Designing a minibinder against a thioesterase domain

The target is a thioesterase domain-containing protein from the Microgenomates group.

Target sequence: MISICHSRTLAENWQISQNLAMLLELSPMSSIKERLAELEQKELLVESTEKYTIETNIDPYGQHLHHTGSLKLFEKVRTHIFEEHGMPAKMMAEEHGLWGFVYEISVRYSGQIAKGAEVEVTSRIFLSRPALLSFHQTINIDGQDLVEAIVGVALVNRDGKPVIIPDWILNNLRPPESS

Starting binder: SILERIIKAFEKLEKKAKKEVKKFIKENPNKDAILYFVDPDSGARLYVEIKNGKVVAHYLSKNFEGLLDE

A model of the two together, with the target as the first chain:
């Protein structure tokens, strides 16, 4: 098994693997798949699909959704899901003193998304630890996932410390008659 | 925002890696590889998957777990 690693500069210490299959076991793609398998064992709070036309966060050449624009779209969707469940960010901050904090993020980009494309953004929200909501989010076209992310979000209080997710938040996310 | 900081770190890492990826592909046409880059200051990580001399995917990750533990 051969891995490629760099210390302080990108050019100094890398190696090229001739066995791609063995390296894929060490890649973030393996990490995302492994993390998703763990998440599938946790309580699923929300599963949602939203449709968007890609009109903003376009690359400098005006042709495609910028790679980092995908992360902004995912954040917009997360905010929208909370708002639809009675938890707009302003209320969370002003009335409850709680803010979302991205605790971890892994994202895989495997295809470009043209300006003007109609995409589906899927989101699954898991209670992965008592203080952590983990989001599995994808952008797909015609069923093909072009961007896939796992985003861990903690809620922090006014002191910047993470809190255990309050039951009222969990209950707002859960379906009303399926416990 | 935290997400804007993550985005800036990823963009910085991608920019620095671009020259090395181009060099690798020029010197190794039609080869398969995974190239790995890390920014030691932020801990952001980039993997670039190359098949038959073309970039077919890239992966970015950043973990802030140590930040919350401090």
């Amino acid at each position: 098994m051969i891995s490629i690693c760099h210390s302080r500069t990108l050019a100094e210490n890398w190696q090229i693997s001739q066995n791609l299959a063995m390296l894929l076991e060490l890649s973030p793609m393996s990490s995302i798949k492994e993390r998703l398998a763990e998440l599938e064992q946790k309580e699923l709070l929300v599963e949602s699909t939203e449709k968007y036309t890609i009109e903003t966060n376009i690359d400098p050449y005006g042709q495609h959704l910028h790679h980092t624009g995908s992360l902004k779209l995912f954040e917009k969707v997360r905010t929208h899901i909370f708002e639809e469940h009675g938890m707009p960010a302003k209320m969370m901050a002003e009335e409850h003193g709680l803010w979302g904090f991205v605790y971890e993020i892994s994202v895989r980009y495997s295809g470009q998304i043209a300006k003007g494309a109609e995409v589906e953004v899927t989101s699954r929200i898991f209670l992965s630890r008592p203080a952590l909501l983990s989001f599995h989010q994808t952008i797909n076209i015609d069923g093909q996932d072009l961007v896939e992310a796992i985003v861990g979000v903690a809620l922090v209080n006014r002191d910047g410390k993470p809190v255990i997710i309050p039951d009222w938040i969990l209950n707002n996310l859960r379906p009303p008659e399926s416990s | 925002s935290i997400l804007e900081r993550i985005i800036k770190a990823f963009e910085k890492l991608e920019k620095k890696a671009k020259k090395e990826v181009k060099k690798f592909i020029k010197e190794n046409p039609n080869k398969d590889a995974i190239l790995y880059f890390v920014d030691p200051d932020s801990g952001a990580r980039l993997y670039v998957e190359i098949k038959n001399g073309k970039v077919v995917a890239h992966y970015l990750s950043k973990n802030f777990e140590g930040l919350l533990d401090e």

Every structure and binding effect described here is computed rather than measured.

1. Problem: In the binder's helix, Ile7 lies against target Thr68, Leu71 and Lys72, and Phe10 against target Leu71 and Ile105. What follows from changing isoleucine 7 to alanine and phenylalanine 10 to isoleucine? Solution: Predicted affinity falls, and the starting design remains the incumbent. The variant has no reliable modelled pose, so its contacts are unknown. Shrinking both side chains may leave this surface poorly covered.

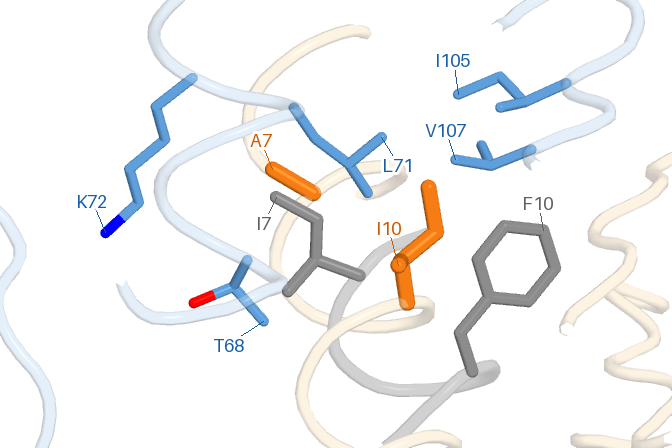
Binder positions 7 and 10, changed to alanine and isoleucine, with old side chains gray, new ones orange, and target residues including Thr68, Leu71 and Ile105 blue. Dashes in these pictures mark polar contacts in a single prediction; the text counts only contacts that most of the models share.

2. Problem: Binder loop residue Pro40 has no stable contact, while strand residue Ser61 touches target Ser106. What about proline 40 to lysine with serine 61 to tyrosine? Solution: Predicted binding is improved, and both changes carry forward. In a shifted pose, Lys40 forms a backbone hydrogen bond with target Asn13. Tyr61 keeps target Ser106 and hydrogen-bonds to Glu104, suggesting that its longer reach is useful.

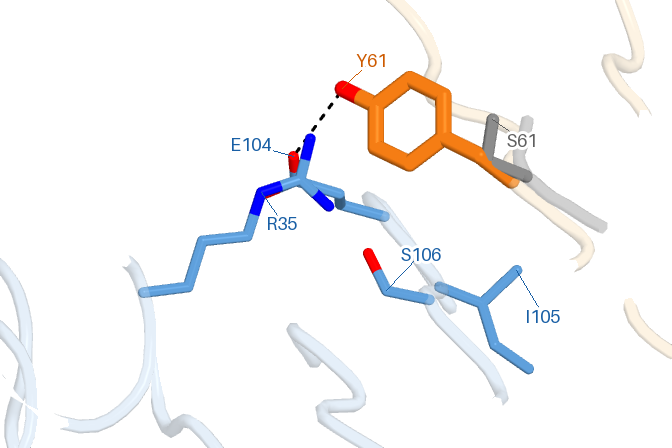
Binder serine 61 to tyrosine, near target Glu104 and Ser106.

3. Problem: Binder His58 hydrogen-bonds to target His67 and pairs backbones with Tyr109; binder Leu68 touches target Tyr103, Leu132 and Pro162. How do histidine 58 to isoleucine and leucine 68 to phenylalanine fare? Solution: The variant outperforms the incumbent in silico and replaces it. The pose moves, and Ile58 retains only target Tyr109. Phe68 adds target Arg129, Ala131 and Ala154, so its ring probably fills this largely nonpolar patch better.

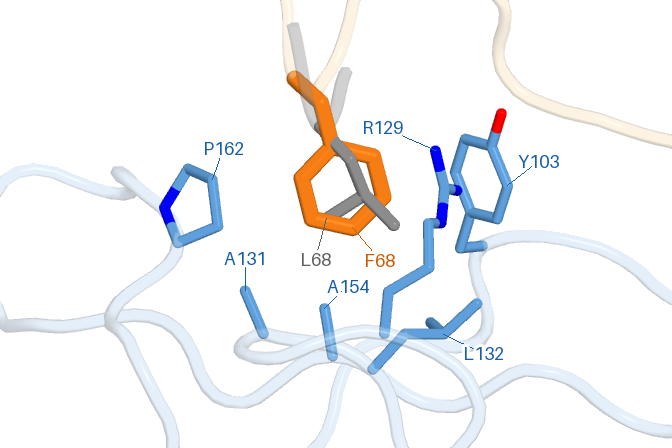
Binder leucine 68 to phenylalanine, among target Tyr103, Arg129, Ala154 and Pro162.

4. Problem: Binder helix residue Leu13 touches target Ile2, and loop residue Phe64 rests on target Phe101, Val102 and Tyr103. What do leucine 13 to alanine and phenylalanine 64 to tyrosine do? Solution: Predicted binding is reduced, so neither stays. Ala13 loses its contact. Tyr64 keeps a backbone bond to target Tyr103 but packs against Phe101 alone. Either loss of nonpolar contact could be responsible.

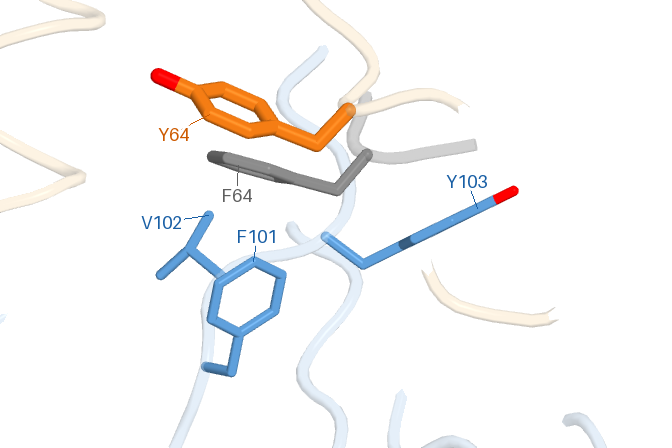
Binder phenylalanine 64 to tyrosine, beside target Phe101, Val102 and Tyr103.

5. Problem: Binder strand residues Leu60 and Lys62 pair backbones with target Val107 and Ile105, and Leu60 also touches target Tyr109. What comes of leucine 60 to methionine and lysine 62 to isoleucine? Solution: Predicted affinity rises, giving a new incumbent. The pose adjusts, and each residue now also packs against its backbone partner. Nonpolar side chains plausibly suit that hydrophobic pair.

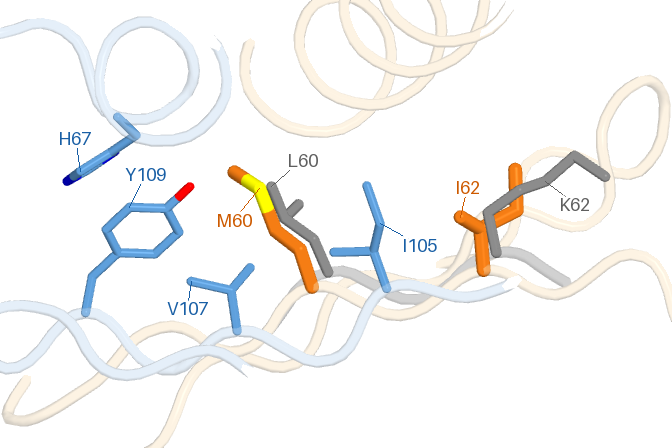
Binder leucine 60 to methionine and lysine 62 to isoleucine, with target Ile105, Val107 and Tyr109.

6. Problem: On the binder's second strand, Arg45 makes no lasting contact and Glu49 only grazes target Arg108. Do arginine 45 to leucine and glutamate 49 to aspartate matter? Solution: The variant scores far below the incumbent and is dropped. Leu45 has no steady partner, and Asp49 brushes target Met29. The pose shifts, taking binder Leu3 off target Leu71 and binder Leu67 off target Phe101. The changed residues' own contacts do not explain so large a fall.

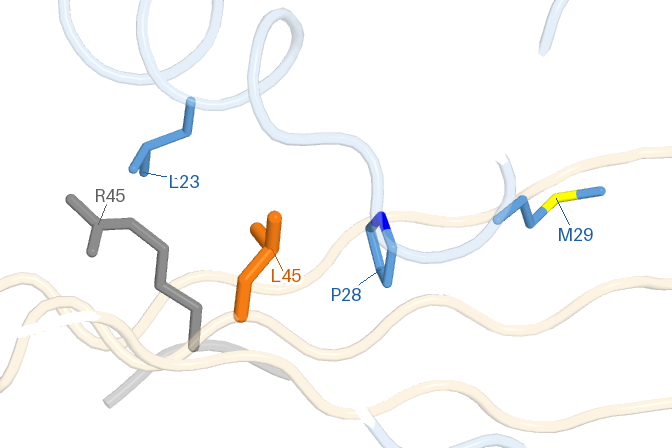
Binder arginine 45 to leucine, with target Leu23, Pro28 and Met29.

7. Problem: Binder helix residue Glu11 touches target His66 and hydrogen-bonds to Thr68, while binder Phe64 lies on target Phe101 and Tyr103. What happens with glutamate 11 to methionine and phenylalanine 64 to arginine? Solution: This variant is predicted to bind more weakly and is set aside. In an altered pose, Met11 loses the hydrogen bond and Arg64 keeps only its backbone bond. A charged side chain probably suits those aromatic rings poorly.

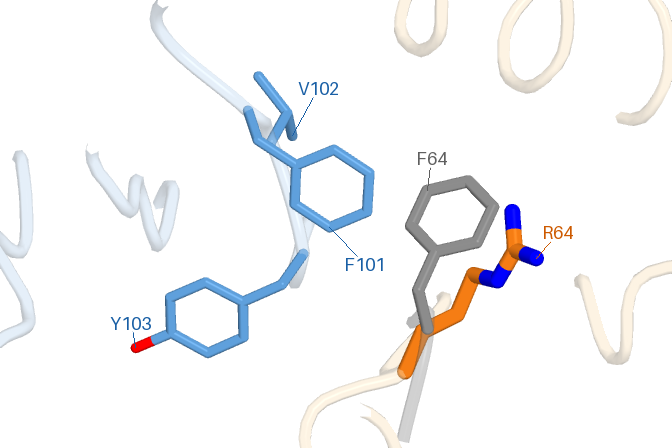
Binder phenylalanine 64 to arginine, beside target Phe101 and Tyr103.

8. Problem: Binder strand residue Tyr47 skims target Leu26, and binder Ile62 sits against target Ile105. How about tyrosine 47 to asparagine with isoleucine 62 to phenylalanine? Solution: The pair underperforms in silico, and the incumbent stands. Asn47 has no stable contact, and Phe62 keeps its backbone bond without the packing. The ring may fit badly, since the pose moves and binder Tyr61 leaves target Glu104.

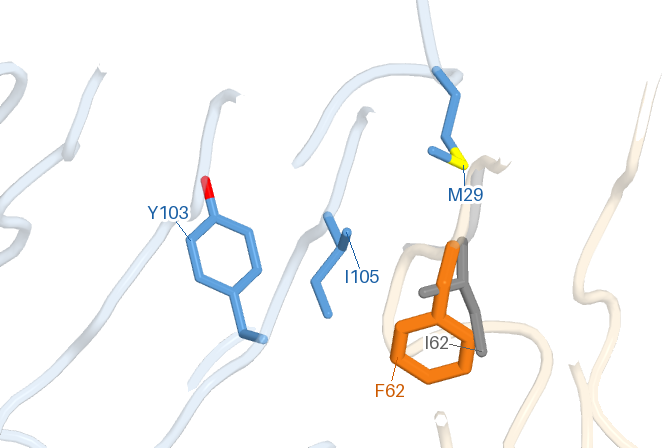
Binder isoleucine 62 to phenylalanine near target Tyr103 and Ile105, with the old binder laid onto the new pose.

9. Problem: Binder Asn63, ending the strand, touches target Glu104; binder loop residue Glu65 has no steady partner. What results from asparagine 63 to arginine and glutamate 65 to aspartate? Solution: The variant is predicted to bind more tightly and becomes the incumbent. The pose shifts, with Asp65 still unengaged and Arg63 reaching both target Tyr103 and Glu104. Its length and positive charge may help, although no salt bridge appears.

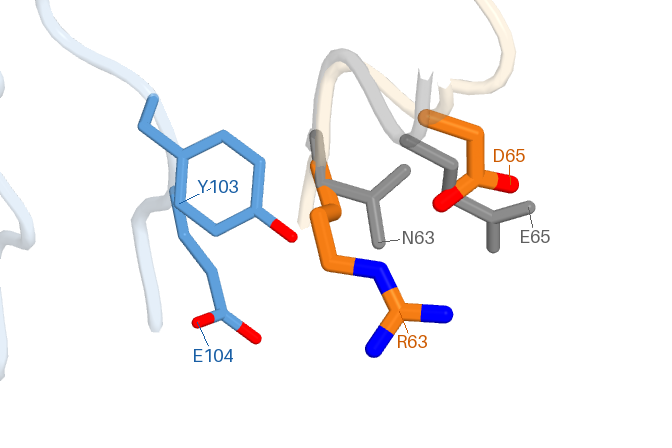
Binder asparagine 63 to arginine and glutamate 65 to aspartate, with target Tyr103 and Glu104.

10. Problem: Binder helix residue Lys16 has no regular contact, whereas loop residue Leu67 nestles against target Phe101, Tyr103 and Pro162. What of lysine 16 to aspartate and leucine 67 to tyrosine? Solution: Predicted affinity falls, and both are discarded. Asp16 meets target Ile4 in a changed pose, but Tyr67 merely brushes target Pro162. Tyrosine may be too bulky for leucine's niche.

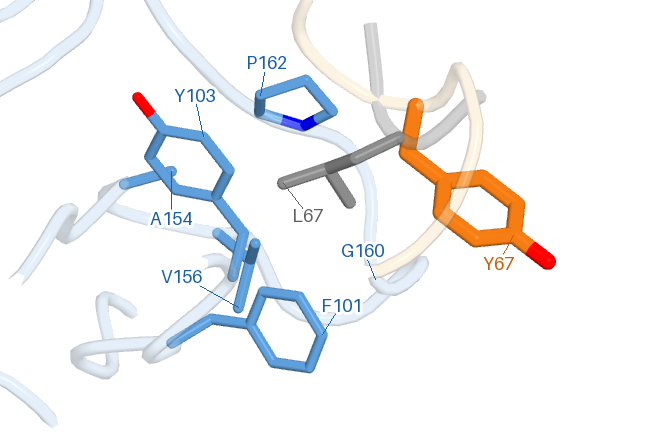
Binder leucine 67 to tyrosine, near target Phe101, Tyr103 and Pro162.

11. Problem: Neither Asp39 nor Lys40, where the binder's first strand enters a loop, now contacts the target steadily. What do aspartate 39 to asparagine and lysine 40 to glutamine bring? Solution: Predicted binding is essentially unchanged, so the incumbent stays. Only Gln40 grazes the target, at Ser3, suggesting that these charges contribute little.

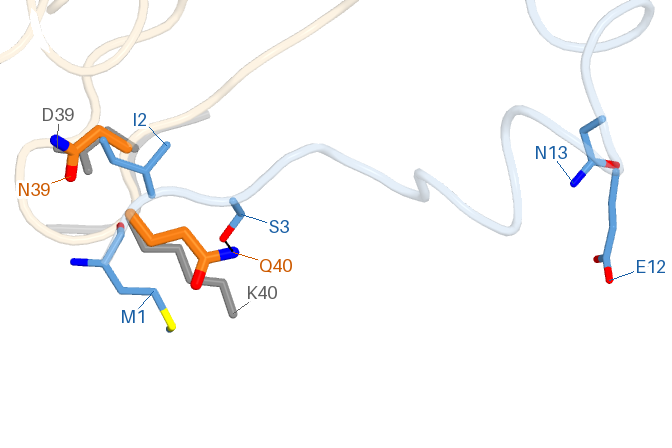
Binder aspartate 39 to asparagine and lysine 40 to glutamine, with target Ser3, Glu12 and Asn13.

12. Problem: Binder strand residue Ile34 just reaches target Ser27, and binder Leu67 still meets target Phe101, Tyr103 and Pro162. How does isoleucine 34 to threonine fare with leucine 67 to tyrosine? Solution: It scores below the incumbent and is not kept. The pose shifts, and neither new residue holds a contact. Binder Arg63 again loses target Tyr103, and binder Phe68 target Arg129, as in variant 10. The shared tyrosine is the likely cause.

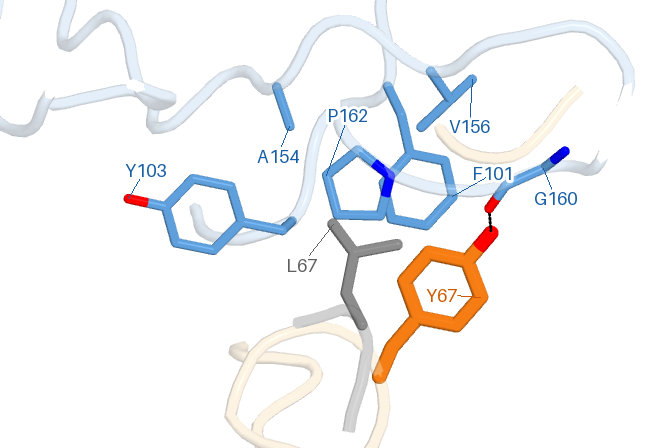
Binder leucine 67 to tyrosine, with target Phe101, Tyr103, Val156 and Pro162.

13. Problem: Binder helix residues Glu20 and Phe24 currently lack stable contacts. What is the effect of glutamate 20 to valine and phenylalanine 24 to glutamine? Solution: Predicted affinity holds about level, and the incumbent remains. Neither replacement engages the target, so this end of the helix seems peripheral.

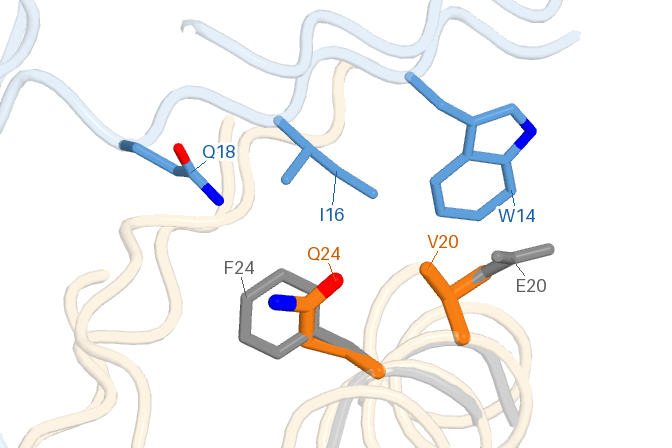
Binder glutamate 20 to valine and phenylalanine 24 to glutamine, with target Trp14 and Ile16.

14. Problem: Binder strand residue Phe37 has no consistent partner, and terminal Glu70 lightly touches target Lys161. What follows phenylalanine 37 to methionine and glutamate 70 to lysine? Solution: The variant scores about the same and is not adopted. Despite a pose shift, Met37 only skims target Asn13 and Lys70 target Lys161. That contact is probably too faint for charge reversal to count.

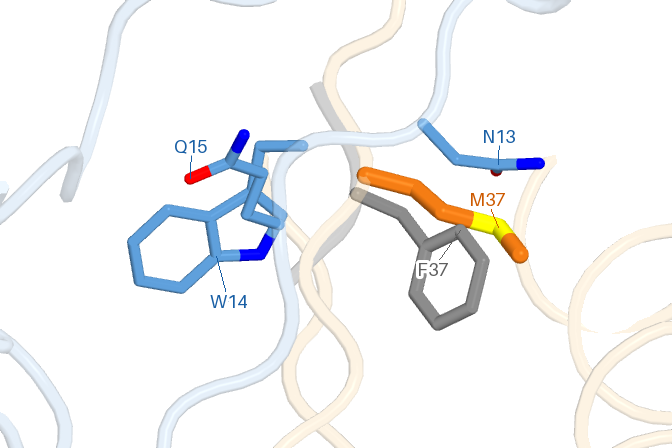
Binder phenylalanine 37 to methionine, near target Asn13 and Trp14.

15. Problem: Binder Glu11 hydrogen-bonds to target Thr68, and binder Phe64 covers target Phe101 and Tyr103. What about glutamate 11 to glutamine and phenylalanine 64 to valine? Solution: Predicted binding is comparable, leaving the incumbent in place. Gln11 keeps the hydrogen bond, and Val64 touches both rings. Preserving these interactions, which variant 7 loses, apparently requires neither a charge at 11 nor a ring at 64.

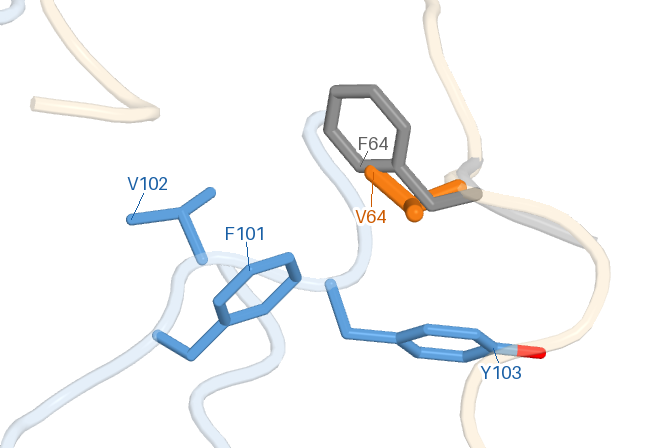
Binder phenylalanine 64 to valine, beside target Phe101 and Tyr103.

16. Problem: Binder Phe10 leans on target Leu71, while binder loop residue Asn28 has no settled contact. How do phenylalanine 10 to glutamate and asparagine 28 to aspartate compare? Solution: They roughly match the incumbent in silico and are not retained. Glu10 hydrogen-bonds to target Tyr109, and Asp28 forms a salt bridge with target Arg8. These polar gains may offset the lost packing.

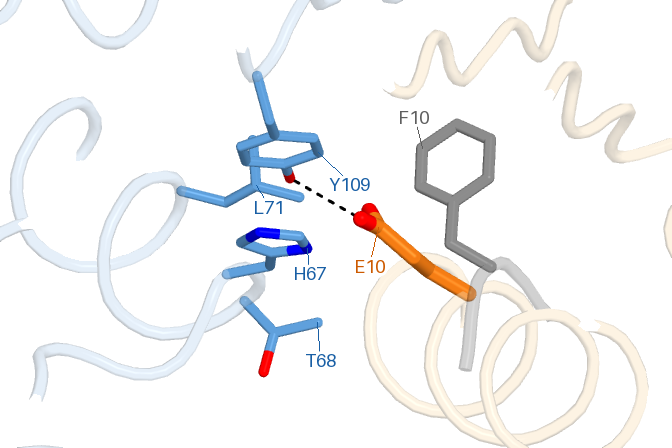
Binder phenylalanine 10 to glutamate, among target Thr68, Leu71 and Tyr109.

17. Problem: Binder helix residue Ile2 touches target Phe101, and strand residue Tyr36 brushes target Ile4 and His6. What comes of isoleucine 2 to valine and tyrosine 36 to histidine? Solution: Predicted affinity hardly moves, so the incumbent stands. The pose changes, but Val2 still reaches target Phe101, where a smaller nonpolar group seems sufficient. His36 only grazes target Cys5 and Glu25.

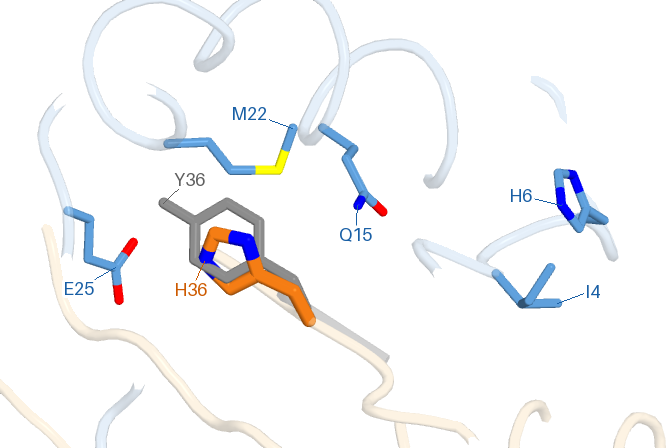
Binder tyrosine 36 to histidine, with target Ile4, His6 and Glu25.

18. Problem: Binder Met60 lies against target Val107, and binder Arg63 against target Tyr103 and Glu104. What happens with methionine 60 to tyrosine and arginine 63 to histidine? Solution: Predicted binding is sharply reduced, and both are rejected. Tyr60 keeps its backbone bond but trades packing on target Val107 for His67 and Tyr109. His63 keeps its neighbours and adds a hydrogen bond to target Glu104. A poorly fitting ring at 60 or lost charge at 63 could contribute.

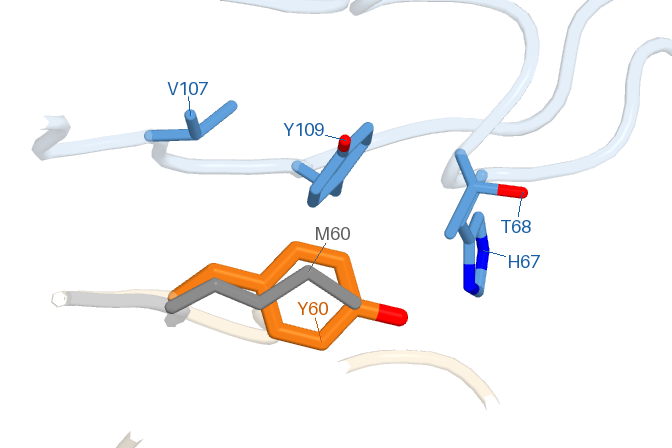
Binder methionine 60 to tyrosine, among target His67, Val107 and Tyr109.

Variant 9 is the best overall, scoring far above the start with a confidently predicted interface. It accumulates Lys40, Ile58, Met60, Tyr61, Ile62, Arg63, Asp65 and Phe68.

Final binder: SILERIIKAFEKLEKKAKKEVKKFIKENPNKDAILYFVDKDSGARLYVEIKNGKVVAIYMYIRFDGLFDE

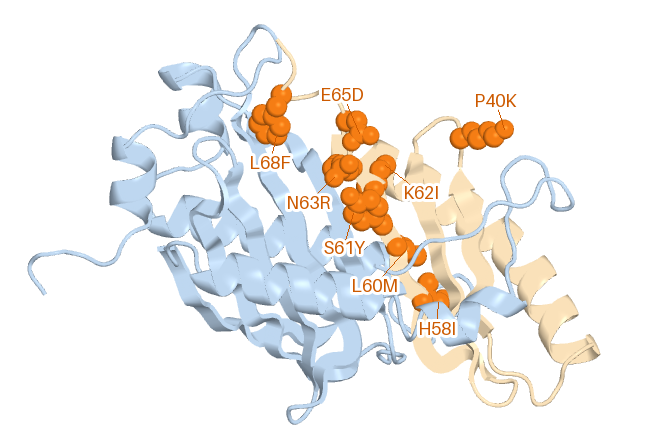
The final complex, target pale blue and binder pale orange, with side chains that differ from the start as orange spheres.

Because changes come in pairs, individual preferences remain inferences. The predictions favor a strand whose binder positions 58, 60, 62 and 64 pair backbones with target Tyr109, Val107, Ile105 and Tyr103. They favor nonpolar side chains there: isoleucine at 58 and 62, methionine at 60, and phenylalanine or valine at 64. Between these, binder Tyr59 hydrogen-bonds to target Arg108, while tyrosine at 61 and arginine at 63 suit target Glu104.

In the binder's tail, the predictions favor leucine at 67 and phenylalanine at 68, around target Tyr103 and Pro162. Its helix supplies nonpolar residues at 2, 3, 6 and 7 for target Phe101, Ile105 and Leu71, with glutamate or glutamine at 11 to hydrogen-bond to target Thr68. The predictions argue against aromatic rings at binder positions 60, 62 and 67, tyrosine or arginine at 64, shrinking 7 and 10 together, and combining Leu45 with Asp49.